Mutating a minibinder against a YCII-related domain-containing protein

The target was a YCII-related domain-containing protein from Actinomycetes, possibly a single domain of it.

Target sequence: MQYSLLLHAPEPGDADVSPEQMASFQTAFDLYAKSLESAGVLVAVDILQPSSASTTVTLRDGNPRVQDGPFAASREQLAGSFVVDVPDLDAAIAWAEKNPGAQYGVIEIRPSAIVYRGGEWITTR

Starting binder sequence: MSEADKILKVIPDPEKFPKMAALILFSIIILIEDEKLLDELKDKFLKLYEEHKDKASDKAKKYFKIILKYLEDGEDWKEVAKELKNN

Computed backbone of the complex, before any changes:
Amino acid sequence: MQYSLLLHAPEPGDADVSPEQMASFQTAFDLYAKSLESAGVLVAVDILQPSSASTTVTLRDGNPRVQDGPFAASREQLAGSFVVDVPDLDAAIAWAEKNPGAQYGVIEIRPSAIVYRGGEWITTR
Amino acid sequence: MSEADKILKVIPDPEKFPKMAALILFSIIILIEDEKLLDELKDKFLKLYEEHKDKASDKAKKYFKIILKYLEDGEDWKEVAKELKNN
């Protein structure tokens, strides 16, 4: 069954997280990704740039809007995702608990409803 | 440079960032399955503590001792993580 482990974290500032600390977290996330791969459960990892690099697009009543920044202001922003294929939710929770982001942010676990792969929509179970 | 040395080198200065340094280090060591690497890391961690404990801040020493509950005493990593977060 495929799950997204969605990391929501406070974004770095001079008082909260330094560039030195960011580099240290990169090392921890590298080891985490390698552990997932070694266990044969890694599907994808995507670590995002800060929300200040976001662009938001909406189309309402045929009228497009393109805005800089995230769609919602928040102290915690989506920082990345780890997509895993594991037997069940308990296995997903076990991996989420070991995610370095669980130490300073929140890991939201969301099961995949359907996946597009090789030109087809596939239901994951 | 050994793999244990590489790991310790990337950890933030525990005097500047005592809690964050502890959280990052602990997030790494619970992922280590190689017992030889874990033993080497433990030995180097203890050596660093002994070299610096007389000048280390109380806060830095507190987090070091909490990590040792996992490394030496074999305490469950979830209980150690909870203690790190709550202090």

All structures were modelled, and their effects on binding were predicted rather than measured.

The first candidate carried the binder mutations p.Leu31His + p.Lys85Arg. Binder Leu31, in helix 2, lay against target Leu31, Tyr32 and Lys98, while Lys85, in helix 5, touched target Gln103 and hydrogen-bonded to the backbone of target Ala102. For this pair, predicted binding was lower. The complex could not be modelled reliably, but a polar histidine may have suited that largely hydrophobic patch poorly.

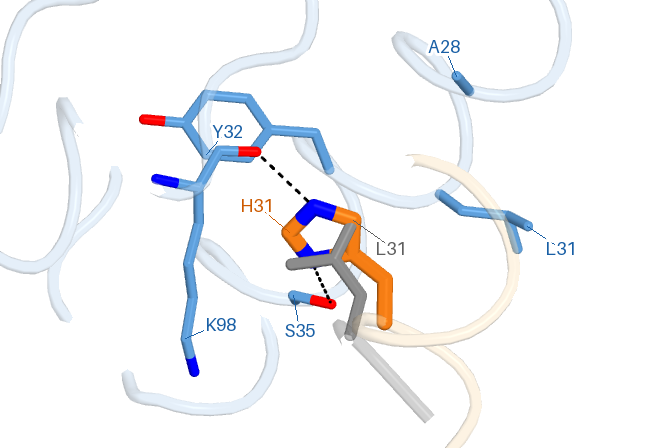
The p.Leu31His mutation is shown with the old side chain in gray, the new one in orange, and target residues including Leu31, Tyr32 and Lys98 in blue. Dashes in these pictures mark polar contacts in a single prediction; the description keeps to bonds found in a majority of the models.

Next came p.Val10Thr + p.Lys78Tyr + p.Lys85Met, again on the starting design. Val10, in a loop, touched target Thr27 and made a backbone hydrogen bond to target Ser24. Lys78 formed a salt bridge with target Glu97, and Lys85 bonded to target Ala102. The change was predicted to hurt binding. No dependable structure emerged, though losing both positive charges, and with them the salt bridge, was a plausible cost.

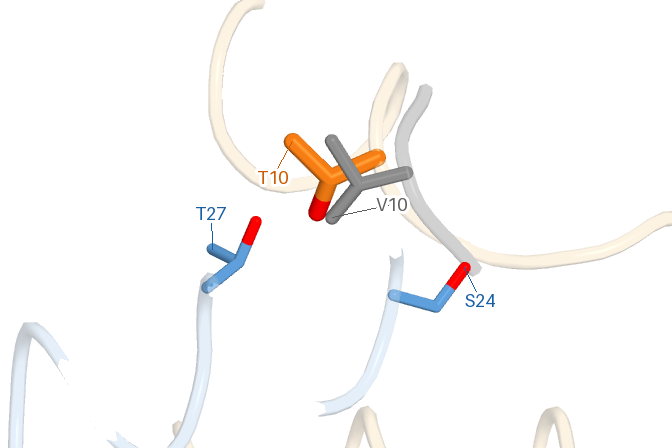
The p.Val10Thr mutation is shown beside target Ser24 and Thr27.

The mutations p.Ile28Phe + p.Ile30Trp put aromatic rings on helix 2, where Ile28 had met target Ala28 and Leu31, and Ile30 target Lys98. The modelled interface was plausibly less stable afterward. The binder's placement was uncertain, but the rings may have been too bulky to fit between the helices.

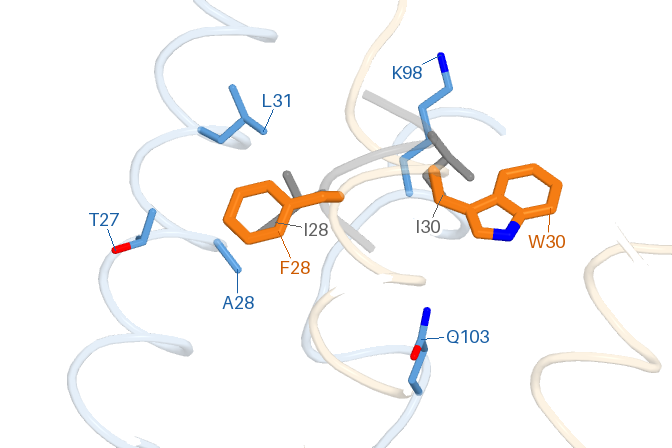
The p.Ile28Phe + p.Ile30Trp pair is shown with target Ala28, Leu31 and Lys98.

In p.Met20Glu + p.Ile24Glu, two helix 2 residues became acidic. Both had touched target Phe25, with Met20 also reaching target Gln21 and Ile24 target Ser24. The pair made predicted binding weaker. There was no trustworthy model to inspect, although burying charges against a phenylalanine would be expected to carry a desolvation penalty.

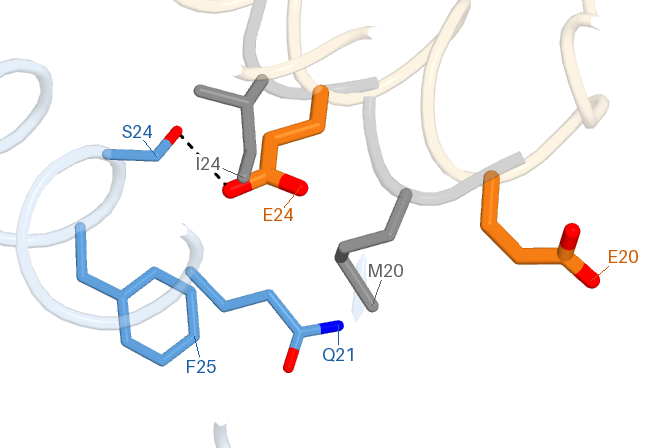
The p.Met20Glu + p.Ile24Glu pair is shown with target Gln21, Ser24 and Phe25.

The candidate p.Pro18Ser + p.Ile32Thr altered two loop residues that had no consistent contact with the target. In silico, its affinity improved over the starting design, and it became the best design so far. Ser18 only grazed target Gln21, and Thr32 target Leu31. Contacts shifted elsewhere: Val10 and Ile24 gained target Gln21 and Ile28 gained target Thr27, while the losses included Val10's hydrogen bond. The loops flanking helix 2 may have let it settle differently, but neither mutation was tested alone.

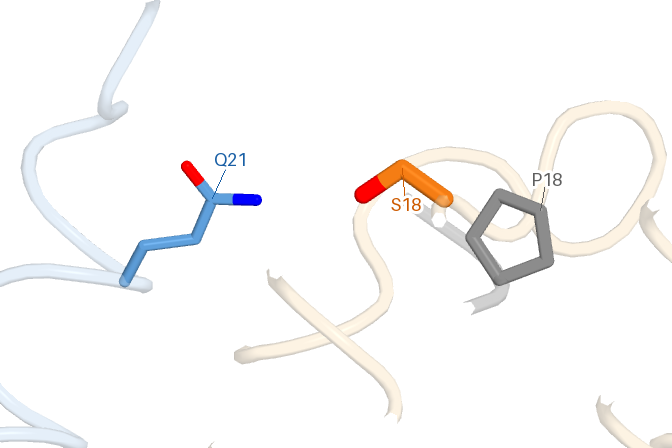
The p.Pro18Ser mutation is shown beside target Gln21.

On that background came p.Ile28Leu + p.Ile30Leu. Ile28 had rested on target Ser24, Thr27 and Ala28, while Ile30 just brushed target Gln103. For these mutations, predicted binding was much lower, and no reliable arrangement was found. Leucine and isoleucine differ only in branching, so shape probably mattered at one or both sites.

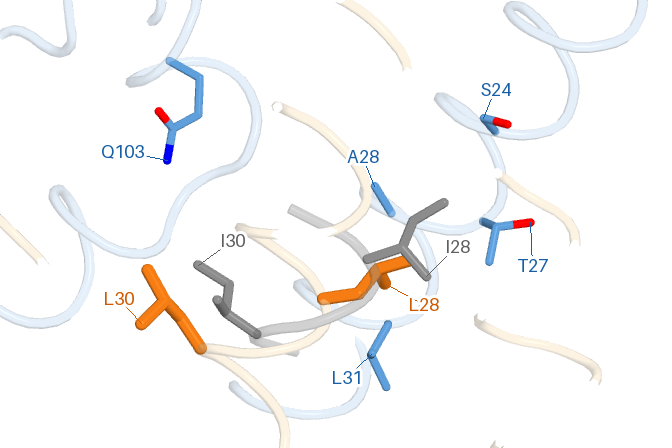
The p.Ile28Leu + p.Ile30Leu pair is shown with target Ser24, Thr27, Ala28 and Gln103.

With p.Met20Phe + p.Lys85Ile, the binder gave up a methionine lying on target Phe25 and the lysine that engaged target Ala102 and Gln103. The change hurt computed binding. Phe20 met target Val17 and Gln21 instead, and Ile85 made no lasting contact. A new hydrogen bond from binder Ser27 to target Gln103 apparently did not make up for those losses.

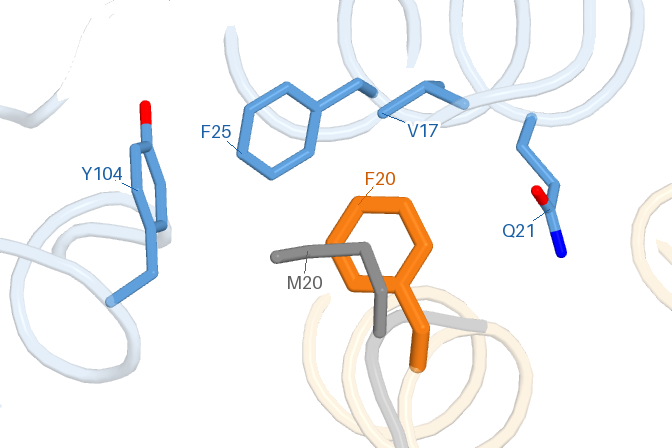
The p.Met20Phe mutation is shown with target Val17, Gln21, Phe25 and Tyr104.

The next candidate was p.Val10Ile + p.Ile24Leu + p.Leu31Ala. Val10 and Ile24 had both touched target Gln21 and Ser24, Ile24 also met target Phe25, and binder Leu31 sat against target Leu31, Tyr32 and Pro100. The predicted interface was plausibly less stable, and its geometry was unresolved. Alanine may have left the hydrophobic patch underfilled, though the other mutations could also have contributed.

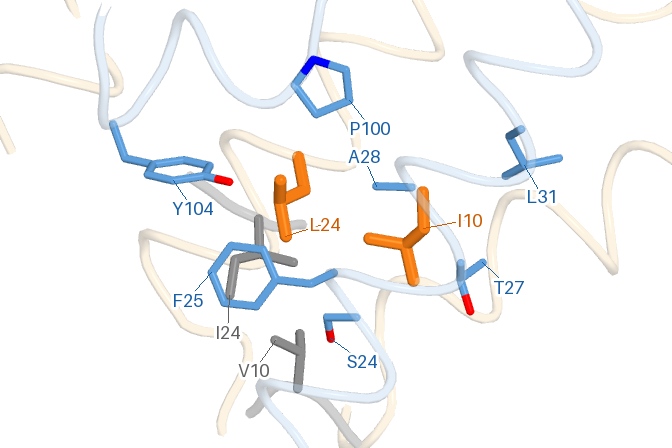
The p.Val10Ile + p.Ile24Leu pair is shown with target residues including Ser24, Phe25 and Thr27.

Then p.Ile24Gly + p.Lys85Arg removed the side chain facing target Gln21, Ser24 and Phe25 and replaced the lysine at target Ala102 and Gln103. These mutations made predicted binding much stronger, and both were carried forward. Gly24 lightly touched target Ser24, Phe25 and Ala28, while Arg85 lay against target Gln103 and hydrogen-bonded to it. Met20 gained target Gln21 and Tyr104, and Pro12 gained target Glu20. Glycine usually destabilizes a helix, but here it may have allowed a closer approach. Its share could not be separated from that of arginine, which had also appeared in the discarded first candidate.

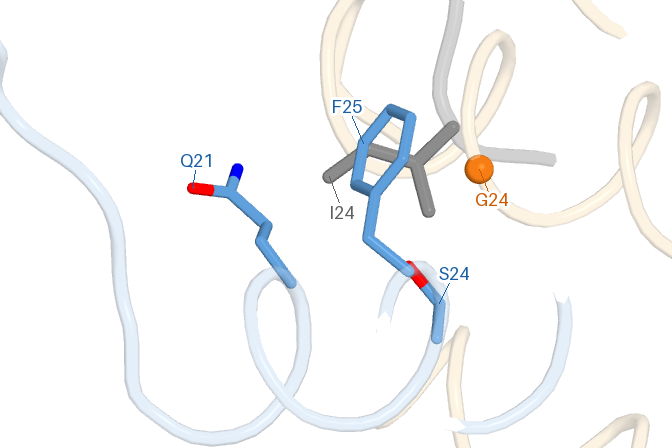
The p.Ile24Gly mutation is shown with target Gln21, Ser24 and Phe25.

In this new best design so far, Val10 touched target Ser24 and Leu23 touched target Gln103, and p.Val10Pro + p.Leu23Phe replaced both. In silico, affinity declined. Pro10 added target Glu20 and Phe23 added target Phe25, but Arg85 lost its hold on target Gln103 and binder Leu31 left target Pro100. In this setting, the new contacts may have come at the expense of more useful ones.

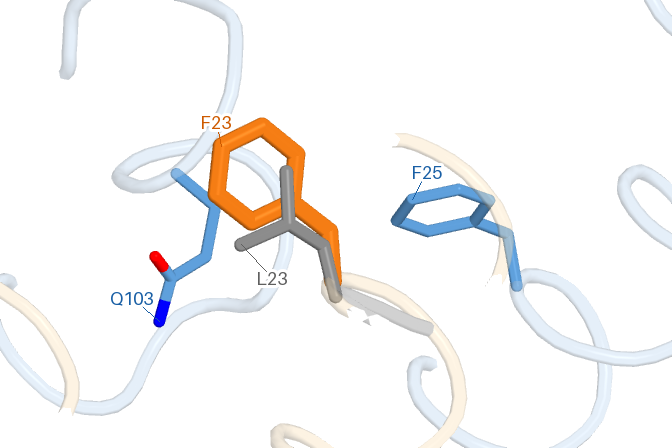
The p.Leu23Phe mutation is shown with target Phe25 and Gln103.

The candidate p.Leu23Phe + p.Glu33Gln again replaced the leucine at target Gln103, this time along with a loop glutamate that skimmed target Ser35. For this combination, predicted binding was far lower. Phe23 reached target Phe25 and Gln103, Gln33 stayed marginal, and Arg85 again parted from target Gln103. That separation may have contributed, but the contacts did not explain the size of the drop.

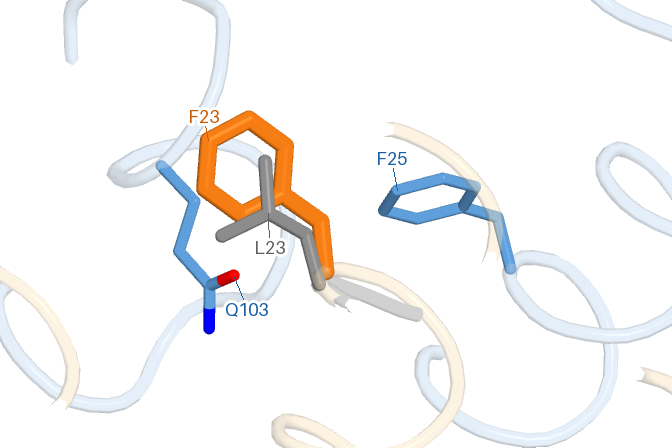
Target Phe25 and Gln103 are shown around p.Leu23Phe.

In p.Val10Gly + p.Pro12His + p.Ser27Gly, the original residues had touched target Ser24, Glu20 and Pro100, respectively. The change was predicted to hurt binding. Gly10 and Gly27 made only glancing contacts, and His12 none that persisted. The lost packing probably outweighed a new salt bridge from Lys16 to target Glu20 and a hydrogen bond from Glu33 to target Ser35.

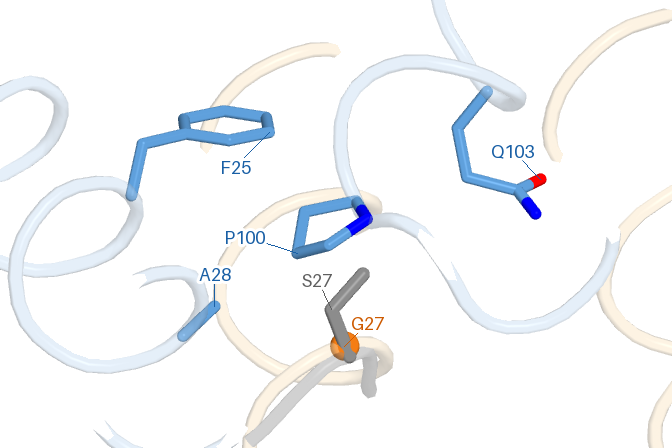
The p.Ser27Gly mutation is shown with target Phe25, Ala28, Pro100 and Gln103.

Next was p.Val10Pro + p.Ala21Ser + p.Ile28Asn. Val10 had touched target Ser24, Ala21 had grazed target Gln21, and Ile28 had covered target Ser24, Thr27, Ala28 and Leu31. The modelled interface was plausibly as stable as before, and the mutations were not kept. Pro10 added target Glu20, and Ser21 hydrogen-bonded to target Gln21. Asn28 retained most of the packing and bonded to the backbone of target Ser24 and Ala28. The new bonds may have roughly repaid the cost of burying polar groups.

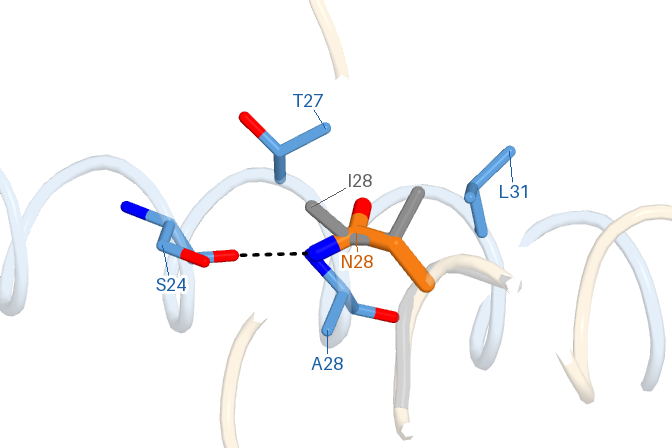
The p.Ile28Asn mutation is shown with target Ser24, Thr27, Ala28 and Leu31.

The set p.Pro12Arg + p.Ser18Thr + p.Leu23His changed a proline resting on target Glu20, a serine hydrogen-bonded to target Gln21 and the leucine at target Gln103. It made computed binding much weaker. Arg12 formed a salt bridge with target Glu20, Thr18 kept its bond, and His23 touched target Phe25 and Gln103. However, Met20 lost target Tyr104, and Arg85 lost its hydrogen bond. A polar ring beside target Phe25 may have cost more than a salt bridge from a loop could return.

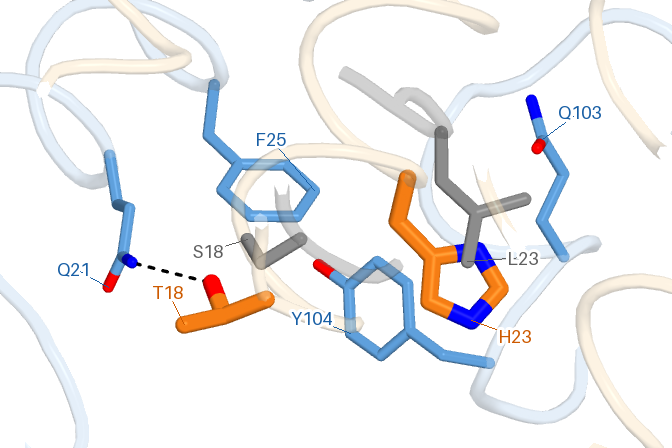
The p.Ser18Thr + p.Leu23His pair is shown with target Gln21, Phe25, Gln103 and Tyr104.

With p.Val10Pro + p.Pro12Ala + p.Leu23Phe, the replaced residues had met target Ser24, Glu20 and Gln103, respectively. In silico, affinity improved over the best design so far, and all three mutations were kept. Pro10 touched target Glu20, Ala12 had no regular partner, and Phe23 nestled against target Phe25, Gln103 and Tyr104. Arg85 still lay against target Gln103. Only p.Pro12Ala distinguished this candidate from the discarded p.Val10Pro + p.Leu23Phe, so it made the difference in this context. Removing a second nearby proline perhaps relaxed the loop and let the binder seat the ring better.

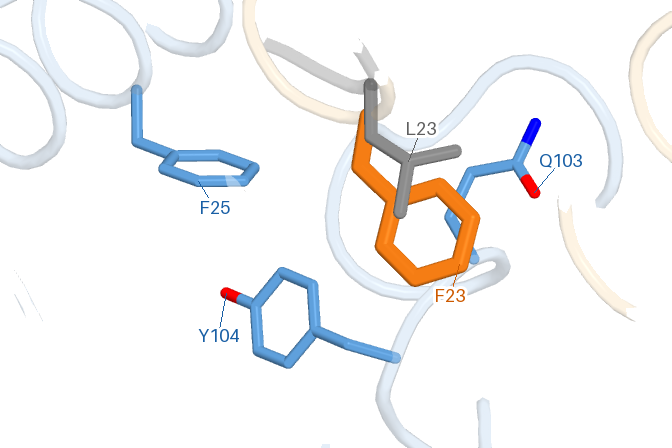
The p.Leu23Phe mutation is shown with target Phe25, Gln103 and Tyr104.

That design then received p.Leu31Ile + p.Lys78Arg + p.Ala81Gly. Binder Leu31 had touched target Leu31, Tyr32 and Pro100, Lys78 had paired with target Glu97, and Ala81 had brushed target Gln103. For this set, predicted binding was lower. Ile31 exchanged target Pro100 for target Ser35 and Lys98, Arg78 kept the salt bridge, and Gly81 stayed peripheral. Altered branching or a glycine loosening helix 5 could have been responsible, but the contacts did not settle the matter.

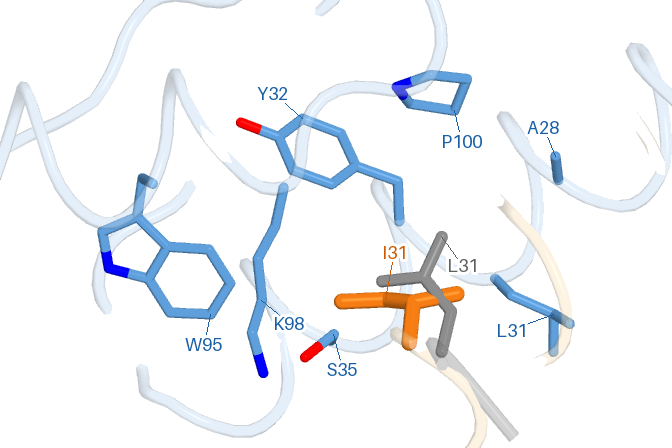
The p.Leu31Ile mutation is shown with target residues including Leu31, Tyr32, Ser35, Lys98 and Pro100.

The best design overall carried p.Val10Pro + p.Pro12Ala + p.Pro18Ser + p.Leu23Phe + p.Ile24Gly + p.Ile32Thr + p.Lys85Arg. Its interface was modelled with confidence, and its predicted binding was far better than that of the starting design.

Final binder sequence: MSEADKILKPIADPEKFSKMAAFGLFSIIILTEDEKLLDELKDKFLKLYEEHKDKASDKAKKYFKIILKYLEDGEDWKEVAKELRNN

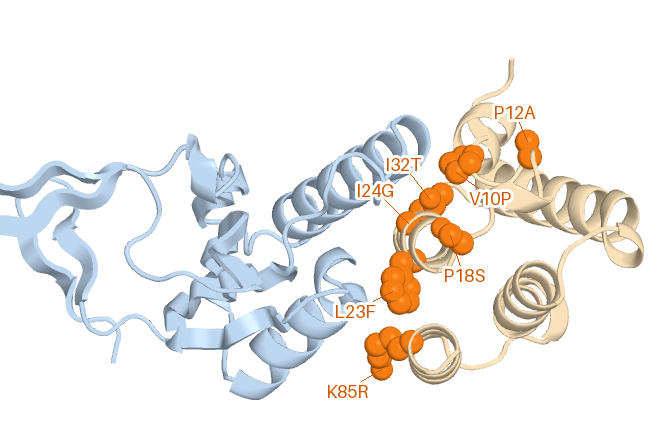
The whole final complex is shown with the target in pale blue, the binder in pale orange, and side chains that differ from the start as orange spheres.

The predictions favored a binder whose helix 2 offered a closely fitted, mostly hydrophobic face. Met20 and Phe23 covered target Phe25 and Tyr104, Ile28 lay along target Ser24, Thr27 and Ala28, and binder Leu31 met target Leu31, Tyr32 and Pro100. Small residues sat between them, with glycine at 24 and Ser27 against target Pro100. Helix 5 supplied Trp77 against target Glu97 and Lys98, a positive charge at 78 for target Glu97, and a long polar side chain at 85 for target Gln103. At the edge, Ser18 hydrogen-bonded to target Gln21 and Pro10 touched target Glu20, although Pro10 and Phe23 were favored only alongside Ala12.

The predictions disfavored candidates with acidic residues at binder positions 20 and 24, aromatics or leucines at 28 and 30, histidine at 23, any tested replacement of Leu31, or a nonpolar residue at 85. Because these mutations came in groups, each warning applied most firmly to the combination tested.